# Mutating a nanobody against VapC-2

The target was virulence associated protein C (VapC-2) from Archaeoglobi.

Target sequence: MILDTSVIIRIFRDRNFFEVLKERIDDDVKITSVTAYELQRGAVYIMLKHGRDYEFKLIRDFLEEVEILSFTPKDSEISAMIWAKLREKGYELNDADIMISAVSIRENEKLVTLDRDFEYISRVSELDVDILEEEL

Starting nanobody (numbered sequentially, not by an antibody scheme): QVQLQESGGGLVQPGGSLRLSCAASGFTISSGALSWVRQAPGEGREWVSSIVWFGDKAYYADSVKGRFTIARDNVKNTLYLLMDSLKSDDTAVYYCARQVDFAEFDSWGQGTQVTVSS

Backbone model:
Amino acid sequence: MILDTSVIIRIFRDRNFFEVLKERIDDDVKITSVTAYELQRGAVYIMLKHGRDYEFKLIRDFLEEVEILSFTPKDSEISAMIWAKLREKGYELNDADIMISAVSIRENEKLVTLDRDFEYISRVSELDVDILEEEL
Amino acid sequence: QVQLQESGGGLVQPGGSLRLSCAASGFTISSGALSWVRQAPGEGREWVSSIVWFGDKAYYADSVKGRFTIARDNVKNTLYLLMDSLKSDDTAVYYCARQVDFAEFDSWGQGTQVTVSS
């Protein structure tokens, strides 16, 4: 089971959300290297802009403890197919969401997210996604 | 409604100690990420310390590391900042803040004044 960036951010700010979420997920929790980049990008930006490095340290500690699935050349091909199908239908979605979805499809893993944009991706791909409500 | 109220500030001599408190209501402090941020006169806000529920970890700015300790009392729903070996450079208004998103704070207390002066 893969958690996307939106779920990870929510877990960090809300222990009650995490305790409820544990009833819906198994012990085999993974993230993608794309999510790792998104988390690190946000933390590095805050550190450089504001001189505050705790988010950077928190993310570094988290990434040492979680299983991280790499984005591969195969995932690039899957991503490009999804992107082209979405563009054909007039949708422009975040590249990161498409790339995360591609890893989930290749790994045959369910993606868990708070971001409804993954619904559009699931309509044009084999993505198995669980889109959580903000209030569990 | 989320509310944060700081207290425990005052005048202290260099080398002295203070304990700041931040009483929280409208959410449970054990379930989130909380920070102390300070603002000296005529300067921007400077992050001091954070405590997060995940891994039960505390983080400190280099300027206060080894002198300040952040803690929480889940029964009283109260965040603390234990300040030791205070210096004149520690003079500021100290704010307690809650983090909503990874990079942003959504709720701030009104602050408590700490003055380190001989």

All structures and binding outcomes here were computed, with no affinity measurements behind them.

## Step 1: V52Y

The binder's Val52, in CDR2, rested against target Tyr54. Changing it to tyrosine diminished predicted binding, so the starting sequence remained the working design. The variant had no reliable pose to inspect, but a large ring may not have fitted beside Tyr54.

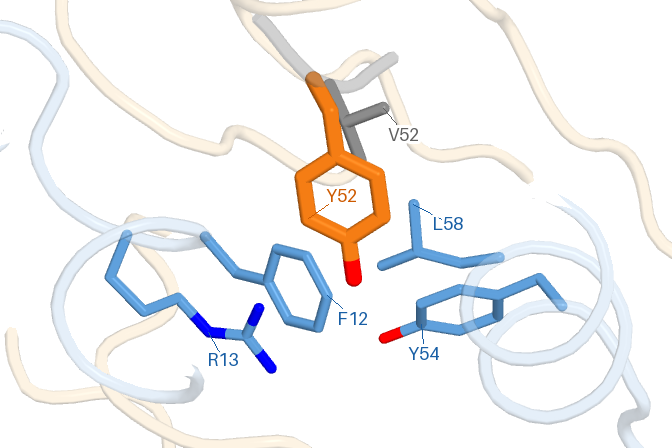
V52Y, with the old side chain in gray, the new one in orange, and target Phe12, Arg13, Tyr54 and Leu58 in blue. The close-ups each come from a single predicted structure, whose polar contacts are dashed; the description keeps to bonds found in a majority of the models.

## Step 2: W53D

Trp53 in CDR2 hydrogen-bonded to the backbone of target Ile11 and Phe12 and lay against Ile11, Arg15 and Phe18. W53D greatly weakened predicted binding and was dropped. No trustworthy pose emerged; a short, charged aspartate presumably replaced neither the indole's broad surface nor its hydrogen-bond donor.

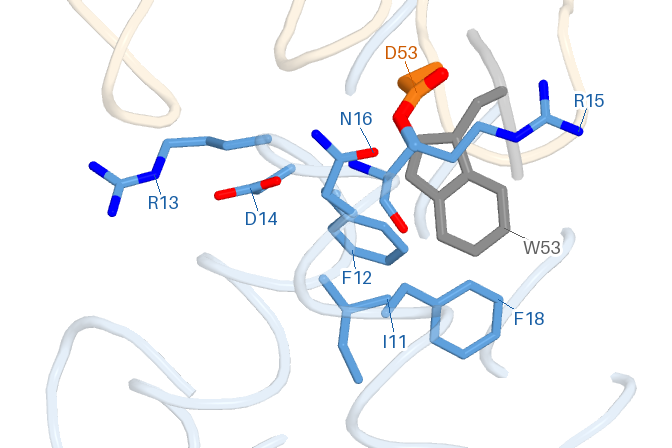
W53D beside target Ile11 through Asn16 and Phe18.

## Step 3: V52M

The binder's Val52, next to target Tyr54, became methionine. The prediction was that V52M disfavored complex formation, and valine stayed. The pose was uncertain, though the result suggested that even a flexible side chain could be too long here.

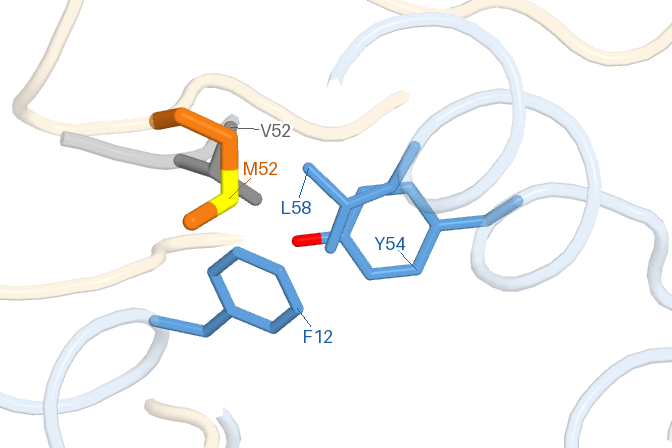
V52M with target Phe12, Tyr54 and Leu58.

## Step 4: K57R

The binder's Lys57, in CDR2, formed a salt bridge with target Asp61. The K57R variant was predicted to bind about as strongly as the working design, which kept its lysine.

Arginine leaned on Asp61 and bridged to both it and target Glu65, while binder Ser31 lost its packing against target Arg15. The extra salt bridge may have gained little because charged groups must shed water to pair.

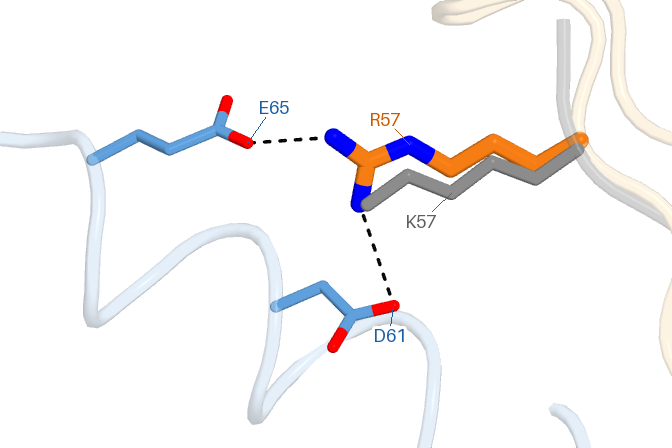
K57R with target Asp61 and Glu65.

## Step 5: S50K and Y59W

Ser50 and Tyr59 in CDR2 both touched target Tyr54, and Tyr59 also met the target's Lys57. With S50K and Y59W together, the predicted association was far weaker than in the working design, and neither was kept. The complex could not be modelled with confidence. Crowding around Tyr54 was a plausible cause, but either mutation could have been responsible.

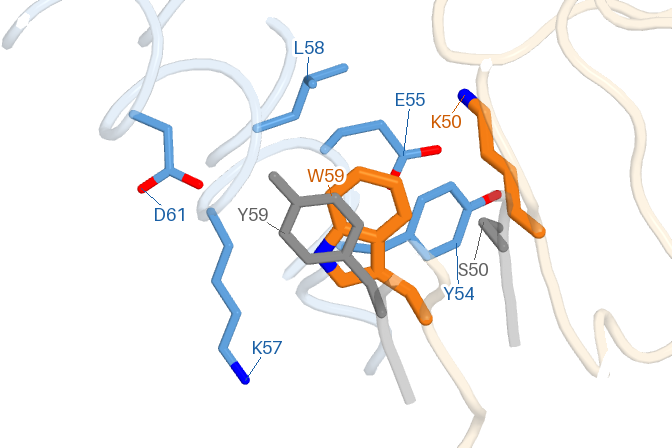
S50K and Y59W with target Tyr54, Glu55, Lys57, Leu58 and Asp61.

## Step 6: S50L

The binder's Ser50, against target Tyr54, was next changed alone. S50L loosened the binder's predicted hold and was discarded. No dependable pose resulted, and leucine may simply have needed more room than serine.

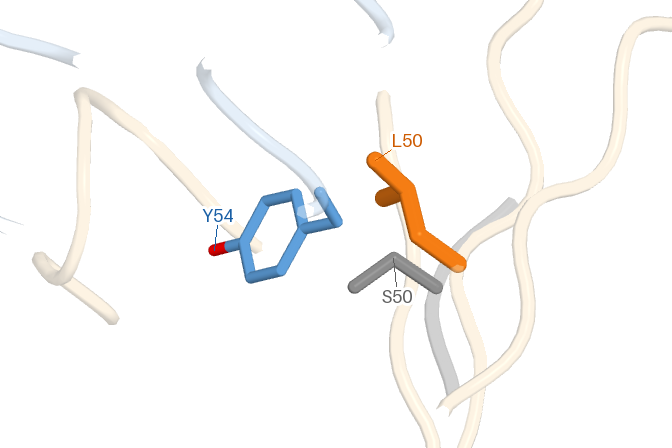
S50L beside target Tyr54.

## Step 7: W53M

Methionine replaced the binder's Trp53, which had contacted target Ile11, Phe12, Arg15 and Phe18. Predicted binding was sharply diminished, so tryptophan stayed. The binder's placement was unresolved, but hydrophobic character alone seemed a poor substitute for a flat ring that donates a hydrogen bond.

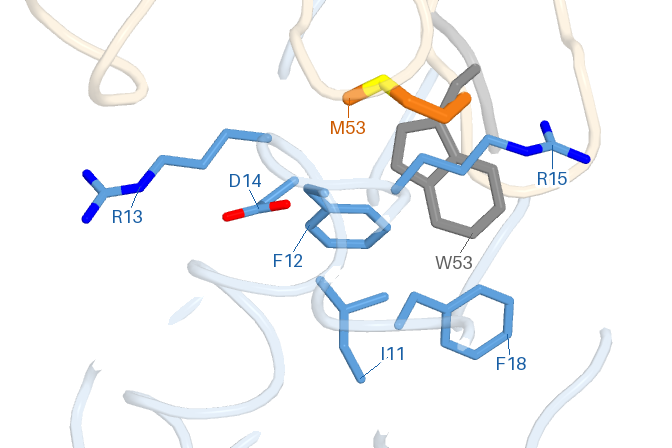
W53M with target Ile11 through Arg15 and Phe18.

## Step 8: S50F

Phenylalanine took the place of binder Ser50, a neighbor of target Tyr54. S50F weakened predicted binding and was set aside. There was no reliable pose to show any ring stacking, and the result again suggested limited space.

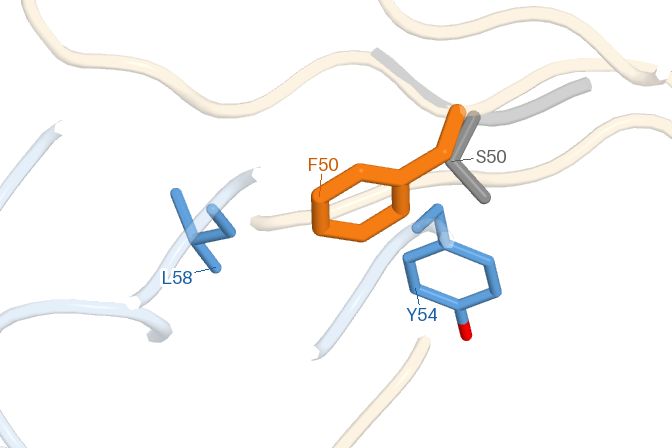
S50F with target Tyr54 and Leu58.

## Step 9: V100L

Val100 in CDR3 made a backbone hydrogen bond to target Arg13. V100L was predicted to favor complex formation and entered the working design.

Leu100 only grazed Arg13, without that bond. Elsewhere, binder Phe54 gained packing against target Ile11, as did binder Gln99 against target Tyr54. Leucine's own contacts did not explain the gain, which may have come from a small shift in how the binder sat.

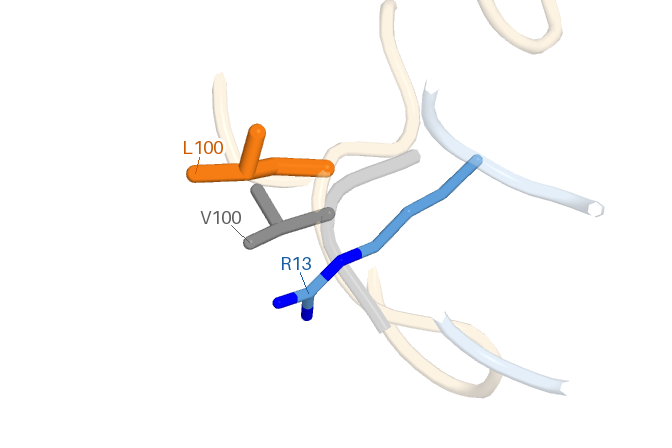
V100L beside target Arg13.

## Step 10: Q99D and D101G

In CDR3, Gln99 lay against target Tyr54 and hydrogen-bonded to it and Glu55, while Asp101 just brushed target Arg13. The Q99D/D101G variant was predicted to bind more strongly than the working design, and both mutations were carried forward.

Asp99 kept the Tyr54 contacts and added a salt bridge to target Arg52, although it sat near the like-charged Glu55. Gly101 made only faint contacts. Binder Phe54 gained packing with target Leu58, Leu100 settled against Arg13, and binder Phe102 made a backbone hydrogen bond to Glu55. In exchange, binder Ala103 lost contacts with target Ile46 and Arg52, and binder Phe105 with Arg52. The salt bridge, a more flexible loop, or both could have helped.

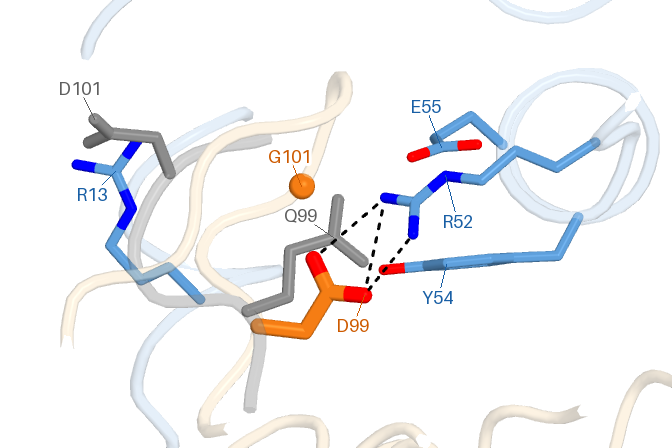
Q99D and D101G with target Arg13, Arg52, Tyr54 and Glu55.

## Step 11: S31N and D99L

Ser31 in CDR1 shared a backbone-to-backbone hydrogen bond with target Arg15, and binder Asp99 engaged target Arg52 and Tyr54. In the S31N/D99L variant, the computed interaction was weaker than in the working design, so the pair was rejected.

Asn31 kept the backbone bond, added packing against Arg15 and hydrogen-bonded to target Asn16. Leu99 still touched Tyr54 but gave up the salt bridge and hydrogen bond. Binder Phe102 also lost its bond to target Glu55, while binder Ala103 regained target Ile46. The polar losses seemed the likelier cause, though D99L was never tested alone.

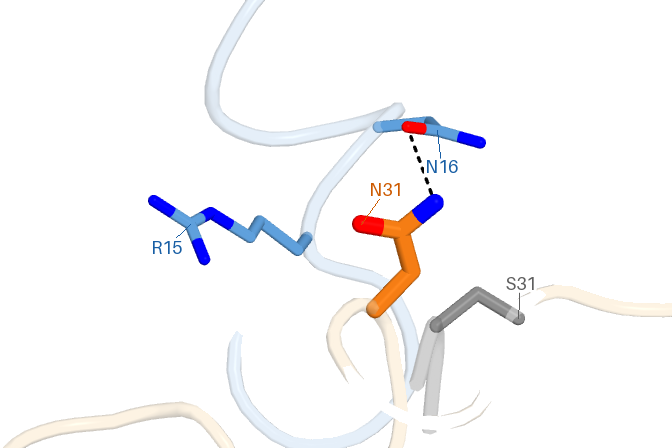
S31N with target Arg15 and Asn16.

## Step 12: W53I

The binder's Trp53 now covered target Asp14 as well as Ile11, Arg15 and Phe18, and still bonded to the Ile11 and Phe12 backbone. W53I left the predicted grip looser and was not kept.

Ile53 touched target Arg13, Asp14 and Arg15 and made a backbone hydrogen bond to Arg15, while binder Phe54 traded target Leu58 for Phe18. These contacts apparently could not replace the indole's hydrogen bonds and reach.

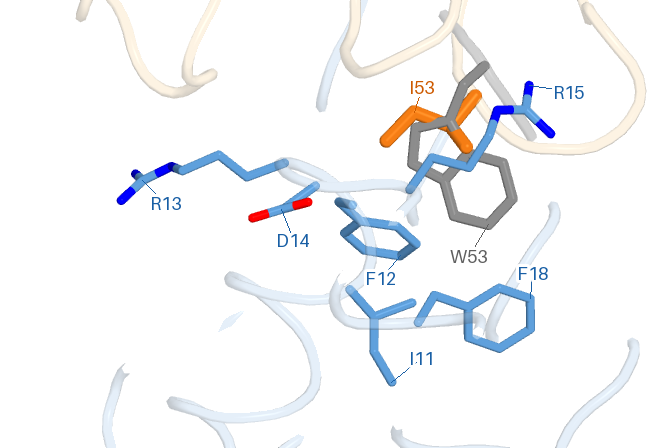
W53I with target Ile11 through Arg15 and Phe18.

## Step 13: Y59P

The binder's Tyr59 rested on the target's Tyr54 and Lys57. Proline here greatly diminished predicted binding, and tyrosine was retained.

Pro59 touched only Tyr54. Binder Ser50 lost its packing with Tyr54, Trp53 its packing with target Ile11, and binder Lys57 its salt bridge to target Asp61. Such widespread losses suggested that proline, with its constrained backbone and missing amide hydrogen, disturbed CDR2 as well as removing a ring.

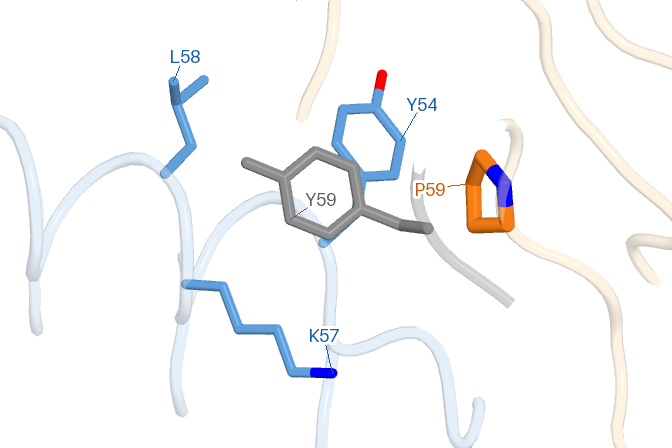
Y59P with target Tyr54, Lys57 and Leu58.

## Step 14: V52I

The binder's Val52, against target Tyr54, was lengthened by one carbon. V52I left predicted binding about as it was, and valine stayed. Ile52 only skimmed target Phe12, Tyr54 and Leu58. Its valine-like branching may explain why it was tolerated where methionine and tyrosine had not been, although those were tried in an earlier design.

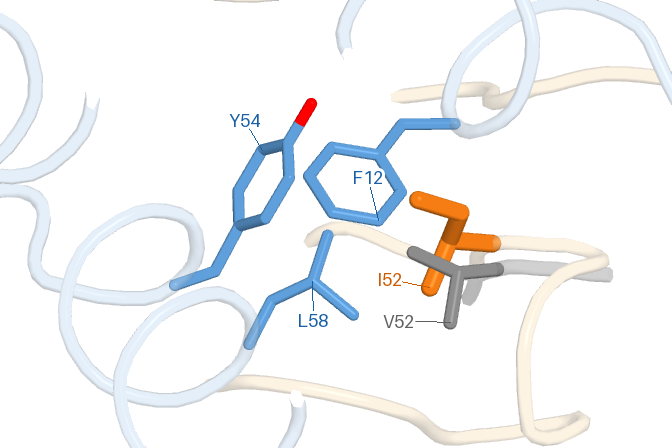
V52I with target Phe12, Tyr54 and Leu58.

## Step 15: W53M

W53M was tried again, now alongside the CDR3 mutations, removing the indole that spanned target Ile11, Phe12, Asp14, Arg15 and Phe18. It was predicted to disfavor complex formation and was dropped.

Met53 lay against Asp14 and Arg15, with a backbone hydrogen bond to the latter. Binder Phe54 gained target Phe18 but lost Phe12 and Leu58. As with isoleucine, losing the bonds to the Ile11 and Phe12 backbone probably mattered.

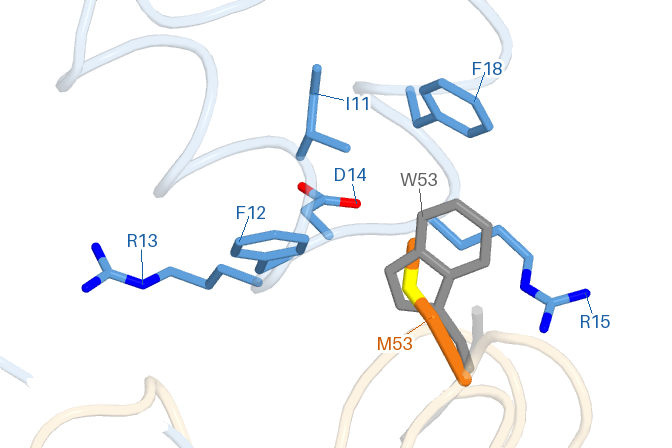
W53M among target Ile11 through Arg15 and Phe18.

## Step 16: G32Y

Gly32 in CDR1 had only a glancing contact with target Arg13. The G32Y variant was predicted to bind more strongly and became the working design. Tyr32 packed against target Asp14, probably covering surface that glycine, lacking a side chain, could not reach.

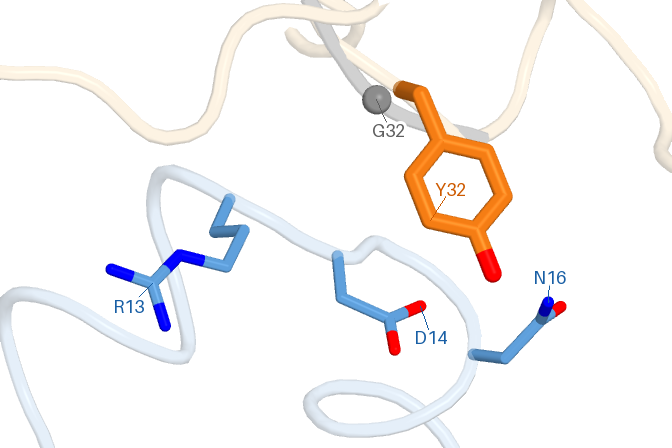
G32Y with target Arg13, Asp14 and Asn16.

## Step 17: S31N and F54I

Binder Ser31 held its backbone bond to target Arg15, and Phe54 in CDR2 sat against target Phe12 and Leu58. With S31N and F54I, the modelled interaction was stronger than in the working design, and both were adopted.

Asn31 kept the backbone bond, packed against target Arg15 and Asn16, and hydrogen-bonded to Asn16. Ile54 preserved both hydrophobic contacts, and binder Asp99 renewed its packing and hydrogen bond with target Tyr54. Asparagine's longer, polar side chain offered a plausible explanation, but neither mutation was isolated.

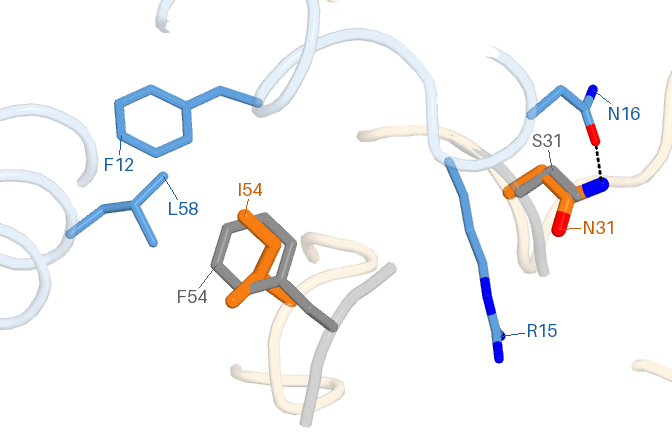
S31N and F54I with target Phe12, Arg15, Asn16 and Leu58.

## Step 18: N31Q and W53E

Binder Asn31 engaged target Arg15 and Asn16, next to the patch from Ile11 to Phe18 occupied by binder Trp53. N31Q with W53E left the predicted hold far looser, and both were discarded. No credible pose was obtained. Earlier results pointed toward the loss of tryptophan, though glutamine may have contributed.

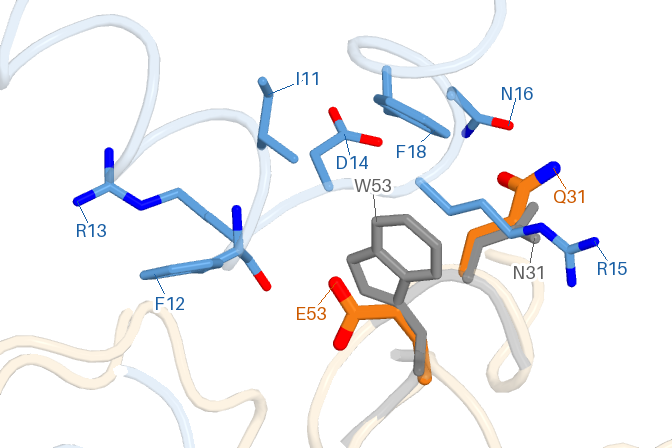
N31Q and W53E laid onto the working design's pose, with target Ile11 through Asn16 and Phe18.

## The resulting design and what the target favored

The best design came from step 17 and carried S31N, G32Y, F54I, Q99D, V100L and D101G. It was predicted to bind far better than the start, with a confidently modelled interface.

Final sequence: QVQLQESGGGLVQPGGSLRLSCAASGFTISNYALSWVRQAPGEGREWVSSIVWIGDKAYYADSVKGRFTIARDNVKNTLYLLMDSLKSDDTAVYYCARDLGFAEFDSWGQGTQVTVSS

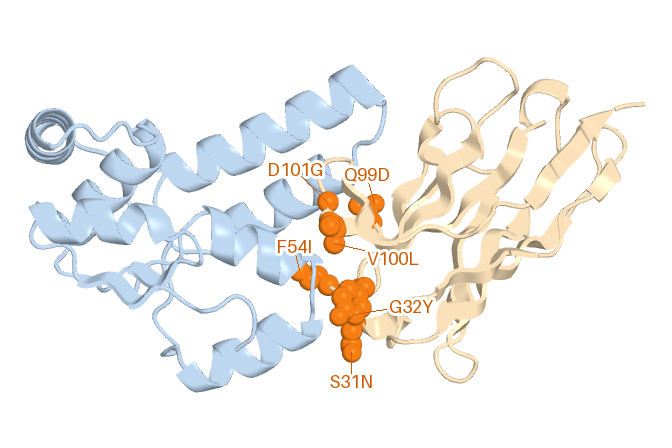
The final complex, with the target in pale blue, the binder in pale orange and the side chains that differ from the start as orange spheres.

Along the target's Ile11 to Phe18 stretch, the predictions favored tryptophan at binder position 53, for its broad packing and hydrogen bonds to the target backbone. They also favored binder Tyr32 against Asp14 and Leu100 beside Arg13. Binder Asn31, bonding to Asn16, and the hydrophobic Ile54, against Phe12 and Leu58, were favored as a pair.

Around target Tyr54, the preferred binder residues were a small Ser50, a compact branched valine or isoleucine at 52, and the aromatic Tyr59. Asp99, bridging to target Arg52, was favored together with Gly101. Lysine or arginine at binder position 57 served about equally opposite Asp61. The binder's framework Trp47 also met Tyr54, and its Phe102 lay against target Ile9, Ile46 and Ile59, though neither was varied.

The predictions argued against replacing Trp53, adding bulk at 50, placing long or aromatic side chains at 52, putting proline at 59 and, less certainly, making position 99 hydrophobic.